User: The target is an acyltransferase from Gammaproteobacteria.

Target sequence: MIGFFNQCLLKLKLFTKFRNKIHVGKNTFIHKNPTLIVRTTEKGKGLFIHDGVYIGREVNIHTASKIVISKNCVISDYVYISSMAHGIDPGKGPILSQQDTDKGEIVLGENVFVGFNAKILPGVILGDWTIVGAGAVVTKSFPGFCIVAGNPAKVIKKYNHDLHQWETNDVN

Starting nanobody, numbered sequentially: EVQLVESGGGLVQAGGSLRLSCAASGSISSLYIMGWYRQAPGKQRVVVASIVTDENIFYSNSVKGRFTISRDNAKNTVYLQMNSLKPEDTAVYYCWLLPARATKYWGQGTQVTVSS

Modelled complex:
Amino acid sequence: MIGFFNQCLLKLKLFTKFRNKIHVGKNTFIHKNPTLIVRTTEKGKGLFIHDGVYIGREVNIHTASKIVISKNCVISDYVYISSMAHGIDPGKGPILSQQDTDKGEIVLGENVFVGFNAKILPGVILGDWTIVGAGAVVTKSFPGFCIVAGNPAKVIKKYNHDLHQWETNDVN
Amino acid sequence: EVQLVESGGGLVQAGGSLRLSCAASGSISSLYIMGWYRQAPGKQRVVVASIVTDENIFYSNSVKGRFTISRDNAKNTVYLQMNSLKPEDTAVYYCWLLPARATKYWGQGTQVTVSS
Repeated sequence: MIGFFNQCLLKLKLFTKFRNKIHVGKNTFIHKNPTLIVRTTEKGKGLFIHDGVYIGREVNIHTASKIVISKNCVISDYVYISSMAHGIDPGKGPILSQQDTDKGEIVLGENVFVGFNAKILPGVILGDWTIVGAGAVVTKSFPGFCIVAGNPAKVIKKYNHDLHQWETNDVN
Repeated sequence: EVQLVESGGGLVQAGGSLRLSCAASGSISSLYIMGWYRQAPGKQRVVVASIVTDENIFYSNSVKGRFTISRDNAKNTVYLQMNSLKPEDTAVYYCWLLPARATKYWGQGTQVTVSS
């Protein structure tokens, strides 16, 4: 756990390097060795990390299109989140010469848990209380109140509000 | 900025049906989730249904099989078809939209009352 002084130094370093590009909310903790890159040319802030978020060790967030991490999310160690959606049309020349698509935005709803070493790919929106299993590769959006796992990630449980428990998803 | 306008609430007999609508207007990104929460008297607001696309839908267990959520992307409108209504479905139903912005947008709510 990083002490209060080390958290202040980390937040100051982030403010200095990306001061107009990153928002960090109250009571948010960022652990050791973050890679927080903002490459967007768009006006204003590109990465929003809201209140009460925990970001684990060695987390890598590459922001091109906007990324929003809503309140009380938990991002475990070694998670990769990228909104960078390169153009991949063979008819438009080399990949690095193509413009990024504008469909790369990422939104994590409130209380989203992203498990150890999971990947969140461009254009994904996760509704509140989406639980991403360790090592999952999330390539599509989920409406919330579900547990997703695997590569590509699929729903493996849905929350039962009447019984207050997670139930196995019958269709997989 | 986004505004949500809900409609379709009202009083209905048990076993009846209602269709709620929620139209979103304003500056809306190409990717969003819409859905419904409800709040019964003296209780906390709880999820009813969410939709990302027609293929990615969540229903709470209490409404599964009776309620159907759908959306009209051309109108940025979400619908909640409520069939086989029960007195315990009585609540204020709130539309919400989760955009690329920091917080959800909420409608003002529409009252649904199911008489026994």

Expert: All structures and outcomes here come from computation, not from experiment.

User: The first round is L98V. The binder's Leu98, in CDR3, rests against the target's Val107 and Ile125. Is this variant worth synthesizing if my goal is tighter predicted binding?

Expert: No, it is predicted to bind far worse, and no reliable complex emerges. Valine is hydrophobic but shorter, so it may fail to reach that patch. The starting design remains the current lead.

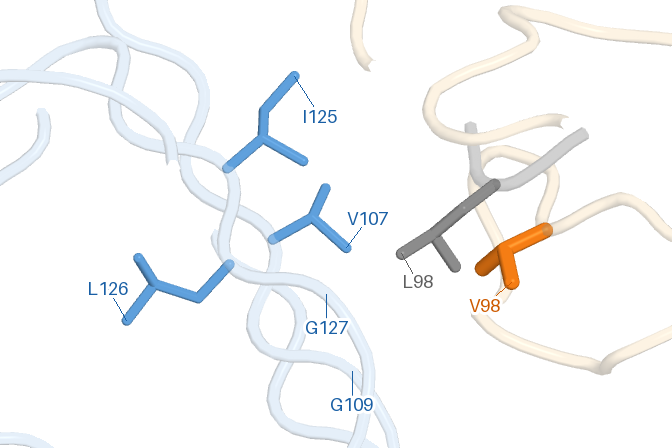
L98V near the target's Val107 and Ile125, with the old side chain gray, the new one orange and target residues blue. These views use one predicted model apiece and draw its polar contacts as dashes; the text goes by what most predictions agree on, which may be fewer bonds.

User: Next is L31N+A102G. Leu31 in CDR1 touches the target's Ile125, and Ala102 in CDR3 its His50. True or false: this weakens predicted binding.

Expert: False, predicted binding is far stronger, and this becomes the current lead. Asn31 keeps the Ile125 contact and hydrogen-bonds to the target's Gly123 backbone, while Gly102 grazes its Val68 and Val107. The polar anchor or a less crowded CDR3 could be responsible.

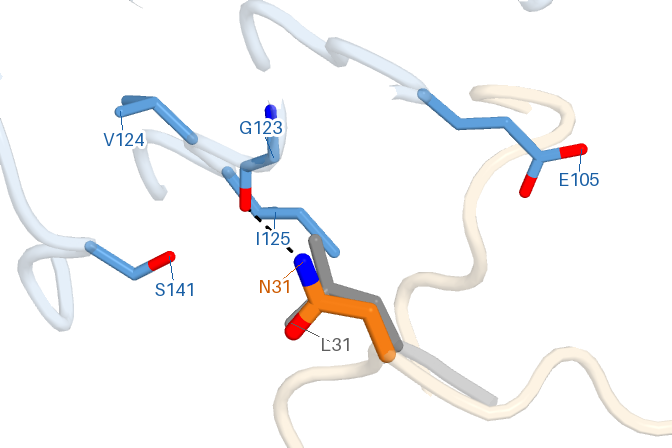
L31N beside the target's Gly123, Ile125 and Ser141.

User: In Y32L+V52I, Tyr32 in CDR1 only brushes the target's Ile125, while Val52 in CDR2 lies against its Ser141, Phe142 and Pro143. Might this variant be expected to bind more poorly?

Expert: Yes, poorer binding is expected, so the current lead stays. Both replacements keep the same neighbors, but CDR3 loses contact with the target's Ile125 through Leu98 and with its Glu105 through Ala100. The changed shapes may shift how the binder sits.

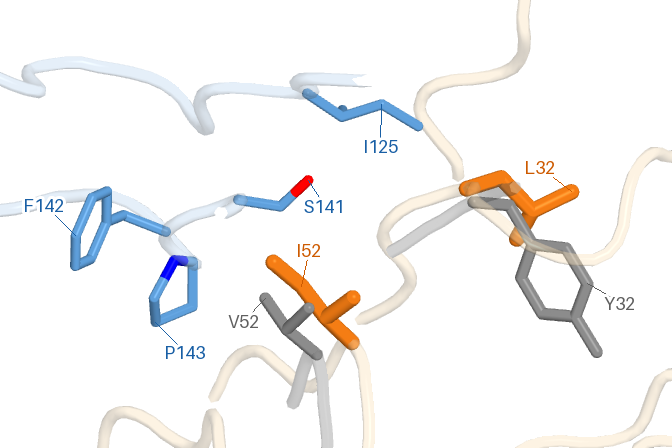
V52I and Y32L with the target's Ile125, Ser141, Phe142 and Pro143.

User: Ser50 in CDR2 touches the target's Pro143 and hydrogen-bonds to its backbone, and Ala100 in CDR3 meets its Glu105. Following S50Y+A100T, how does modelled binding compare with the current lead?

Expert: It is predicted to be far worse, with no dependable docking arrangement, so neither edit is kept. Tyrosine may be too large for serine's space, though the pairing leaves the cause open.

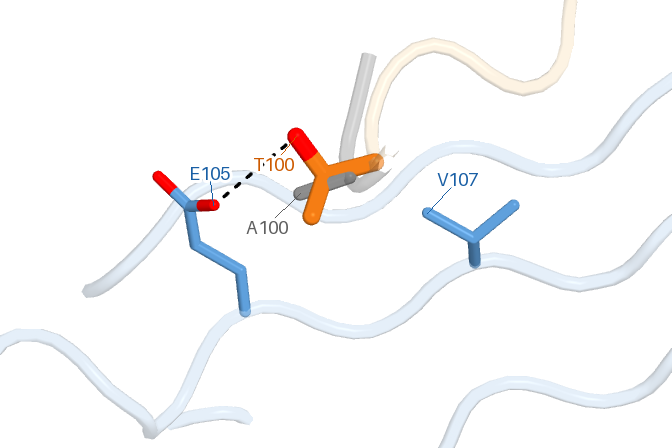
A100T near the target's Glu105 and Val107.

User: Asn31 contacts the target's Gly123 and Ile125, and Lys104 in CDR3 forms a salt bridge with its Asp128. Is predicted binding preserved in N31L+K104Q?

Expert: No, predicted binding falls sharply, and the pair is discarded. The complex is too uncertain to read contacts from. Leucine's side chain cannot hydrogen-bond and neutral glutamine cannot form a salt bridge, so either loss could matter.

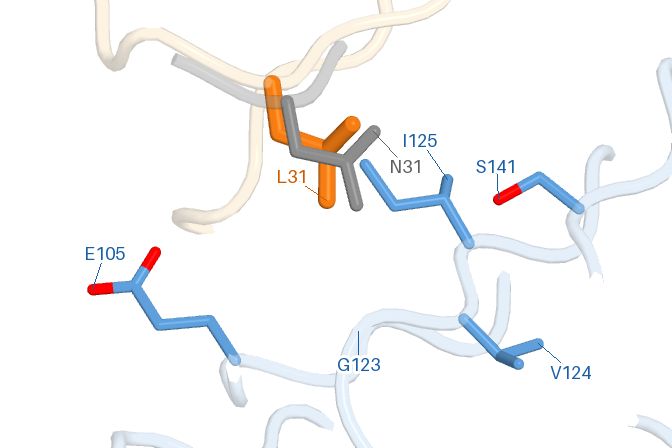
N31L beside the target's Gly123 and Ile125.

User: Tyr32 lightly touches the target's Ile125, and Phe58 in CDR2 sits among its Pro143, Phe145, Lys158 and His161. Is Y32P+F58T worth making for tighter predicted binding?

Expert: No, it is expected to bind much worse, with no convincing placement on the target. Proline may distort CDR1, and threonine likely covers too little of the surface under the phenyl ring. The current lead stands.

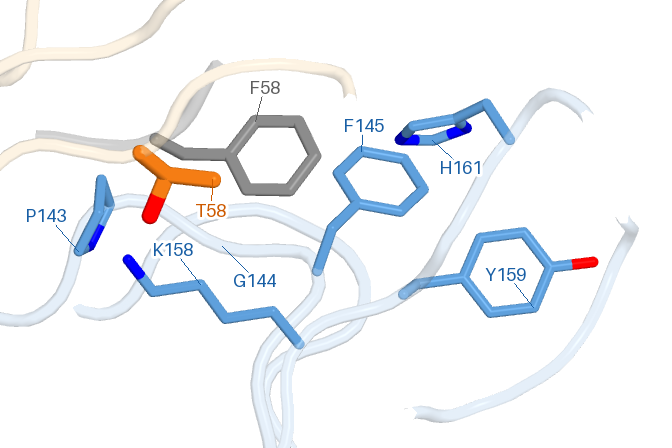
F58T among the target's Pro143, Phe145, Lys158 and His161.

User: S50D replaces the serine that hydrogen-bonds to the target's Pro143 backbone. True or false: this is predicted to make a weaker binder.

Expert: True, it is predicted to be far weaker and is dropped. No trustworthy complex emerges. Aspartate normally cannot donate a hydrogen bond to a backbone carbonyl, and burying its charge is costly. Taken with the tyrosine variant, this suggests a need for something small and neutral.

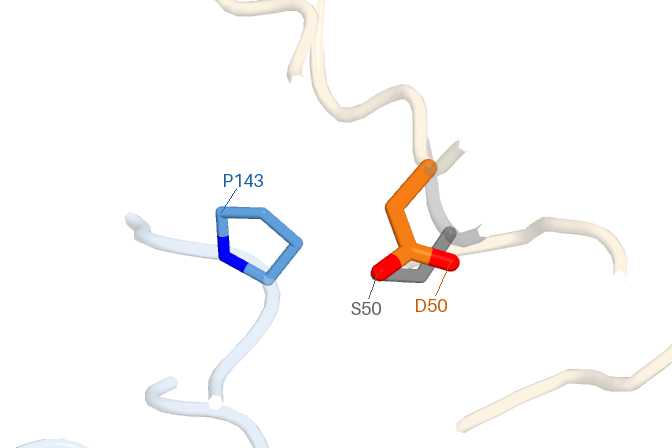
S50D next to the target's Pro143.

User: Ser30 in CDR1 just reaches the target's Lys103. Might S30I be expected to bind more poorly?

Expert: Yes, poorer binding is expected, so serine stays. Ile30 finds no consistent partner on the target. A hydrophobic group may be unwelcome at this polar edge, but the contacts explain little.

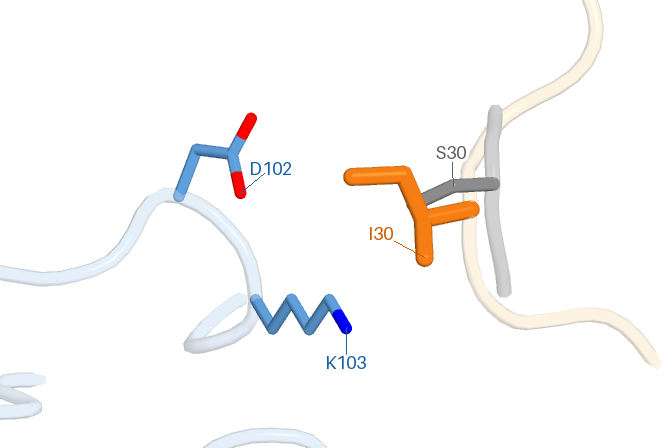
S30I near the target's Asp102 and Lys103.

User: Asn31 hydrogen-bonds to the target's Gly123 and touches its Ile125, while Ala100 meets its Glu105. Following N31E+A100T, how does the binder compare?

Expert: It is predicted to bind comparably, leaving the current lead in place. Glu31 loses the hydrogen bond and only skims Ile125, while Thr100 hydrogen-bonds to Glu105 and contacts Ile125. Gain and loss may cancel. Threonine's being tolerated here also points to S50Y as the earlier problem.

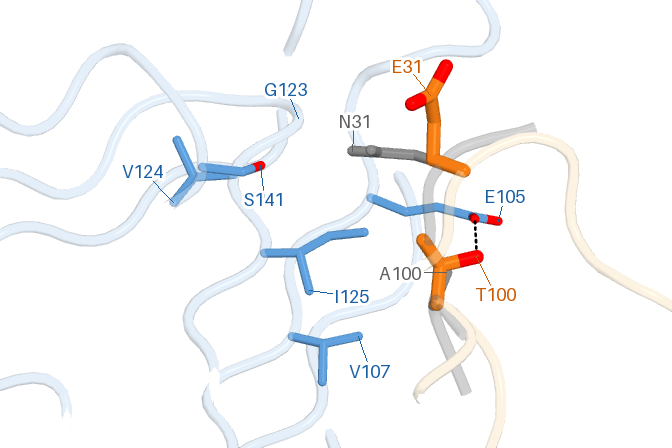
A100T and N31E with the target's Glu105, Gly123 and Ile125.

User: Leu98 lies on the target's Val107 and Ile125, and Gly102 grazes its Val68 and Val107. Is computed binding preserved in L98Y+G102H?

Expert: No, predicted binding is reduced, and neither edit is kept. Tyr98 hydrogen-bonds to the target's Ser70 and Glu110 backbone, and His102 reaches its Phe48 and His50. However, Tyr98 leaves leucine's hydrophobic patch, and the binder's Val52 and Ala100 lose contacts. The larger residues seem to gain new partners at the expense of the existing fit.

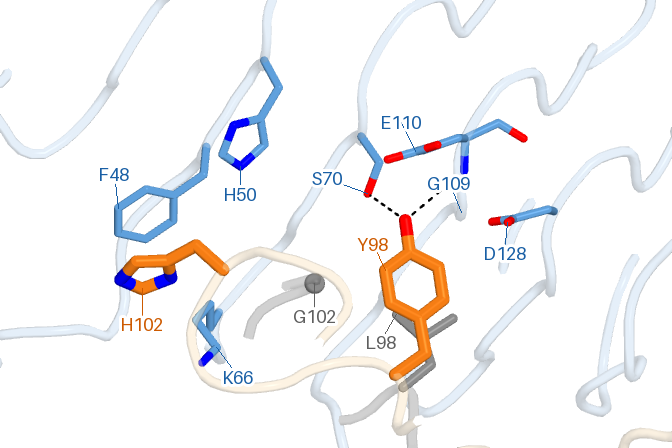
L98Y and G102H with the target's Phe48, His50, Ser70 and Glu110.

User: Asn31 contacts the target's Gly123 and Ile125, and Ile33 in CDR1 spans its Ile125 and Pro143. Is N31M+I33V worth synthesizing?

Expert: No, it is predicted to bind far worse, so the current lead holds. Both new residues touch Ile125, but Met31 lacks the Gly123 hydrogen bond and the shorter Val33 misses Pro143. Since the Glu31 variant manages without that bond, the lost reach or a hydrophobic residue at 31 may matter more.

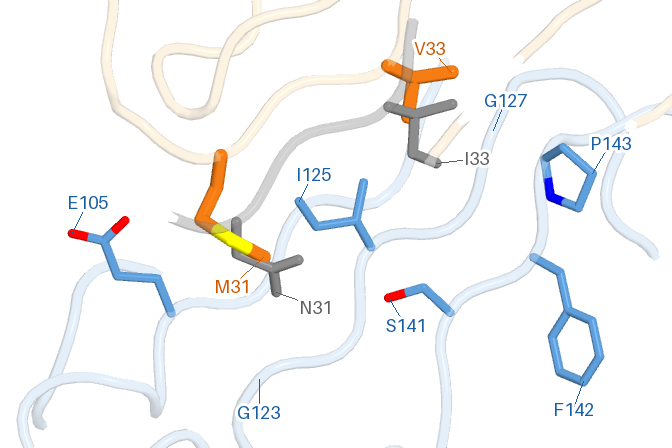
N31M and I33V with the target's Gly123, Ile125 and Pro143.

User: Ile57 in CDR2 brushes the target's Pro143 and Lys158, and Phe58 contacts those plus its Phe145 and His161. True or false: I57G+F58H weakens modelled binding.

Expert: True, predicted binding is far weaker, and the pair is set aside. Gly57 has no lasting contact and His58 retains only Pro143. The binder's Glu55 gains a salt bridge to the target's Lys140, but Asn56 loses its hydrogen bond to the target's Ser141. Glycine may loosen the loop, and histidine may be too polar here.

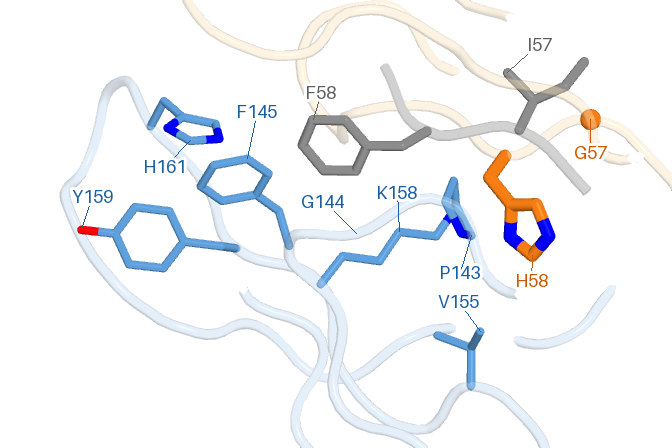
F58H and I57G with the target's Pro143, Phe145, Lys158 and His161.

User: Tyr32 makes glancing contact with the target's Ile125, and Ala100 rests on its Glu105. Might Y32W+A100G be expected to bind more poorly?

Expert: No, it is expected to bind better, and it becomes the current lead. Trp32 settles against Ile125 as Asn31 lets go of it, and Gly100 skims the target's Glu105, Val107 and Ile125. The broader ring may cover Ile125 better, or glycine may ease CDR3 into place.

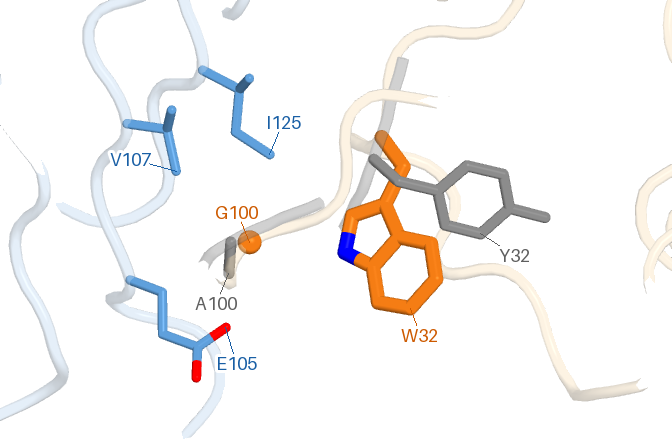
A100G and Y32W with the target's Glu105, Val107 and Ile125.

User: Phe58 now contacts the target's Pro143, Phe145 and His161, and Gly100 skims its Glu105, Val107 and Ile125. Following F58I+G100R, how does computed binding compare?

Expert: It is predicted to be far worse, so both edits are dropped. Arg100 forms a salt bridge with Glu105 and hydrogen-bonds to the target's Asp102 backbone, but Trp32 loses Ile125. Ile58 touches the target's Pro143 and Lys158 while missing Phe145 and His161. The new polar contacts apparently cannot repay the lost packing.

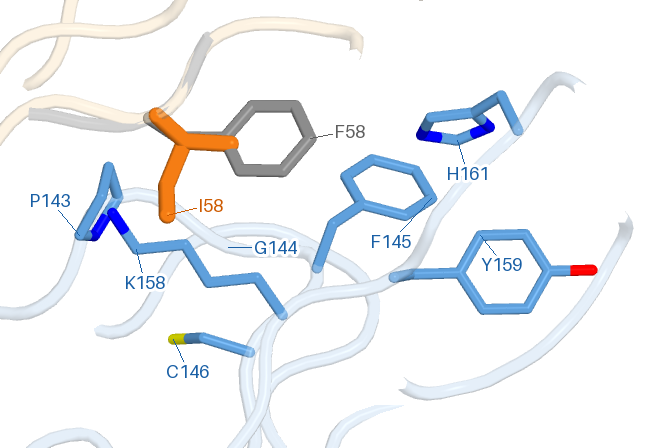
F58I among the target's Pro143, Phe145, Lys158 and His161.

User: Arg101 in CDR3 lightly touches the target's Lys66, Val68 and Val107. Is predicted binding preserved in R101S?

Expert: Preserved and improved, by prediction, making this the current lead. Ser101 keeps those light contacts and also brushes the target's Glu105. The likely benefit is removing a bulky positive charge from beside Lys66.

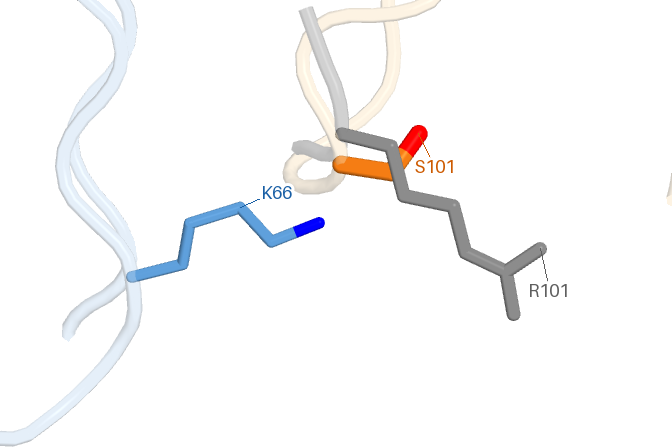
R101S near the target's Lys66.

User: Asn56 in CDR2 hydrogen-bonds to the target's Ser141 backbone and touches its Phe142, while Gly102 grazes its Val68 and Val107. Is N56G+G102V worth making?

Expert: No, it is predicted to bind worse, and the current lead stays. Gly56 gives up both partners and only brushes the target's Pro143, while Val102 reaches its Phe48. The binder's Ser50 gains a hydrogen bond and Pro99 gains packing, but Asn31 loses a backbone bond to Ser141 and Trp32 leaves Ile125. Either a looser CDR2 or a bulkier CDR3 could be the cause.

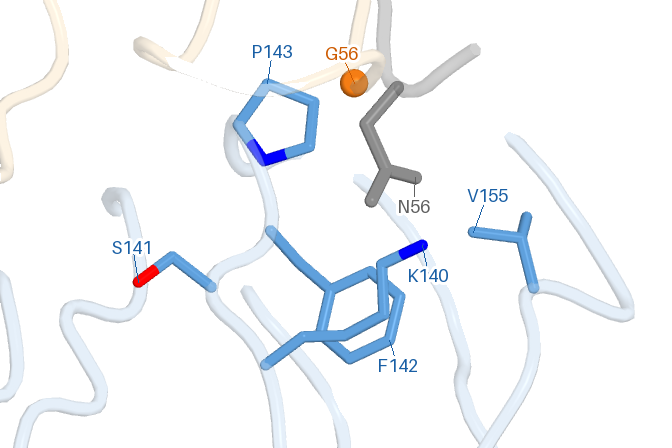
N56G near the target's Ser141, Phe142 and Pro143.

User: Which design is best overall, and what does this target want?

Expert: The best carries L31N+Y32W+A100G+R101S+A102G. It has a confidently modelled interface and is predicted to bind far better than the start.

Final sequence: EVQLVESGGGLVQAGGSLRLSCAASGSISSNWIMGWYRQAPGKQRVVVASIVTDENIFYSNSVKGRFTISRDNAKNTVYLQMNSLKPEDTAVYYCWLLPGSGTKYWGQGTQVTVSS

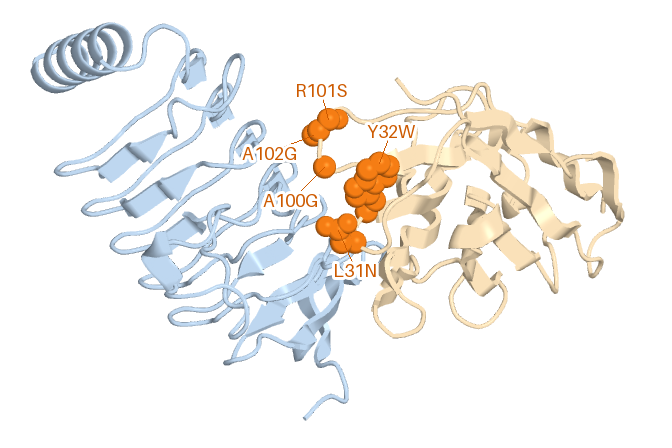
The final complex, with the target pale blue, the binder pale orange and side chains that differ from the start as orange spheres.

The predictions favor hydrophobic cover of two neighboring patches. The binder's Trp32, Ile33 and Leu98 gather around the target's Ile125, with Leu98 also reaching Val107. The binder's Ile33, Val52 and Phe58 meet the target's Pro143, with Phe58 extending to Phe145 and His161. Aromatic rings look best at binder positions 32 and 58, and full-length aliphatic side chains at 33 and 98.

Around these patches, the predictions favor polar anchors: Asn31 to the target's Gly123 backbone, Asn56 to its Ser141 backbone, and Lys104 to its Asp128. Small, neutral residues suit binder positions 50 and 100 to 102.

Many of these preferences rest on paired edits and remain tentative. Single edits give the clearest predicted warnings: avoid valine at binder position 98, aspartate at 50, isoleucine at 30, and arginine at 101 beside the target's Lys66.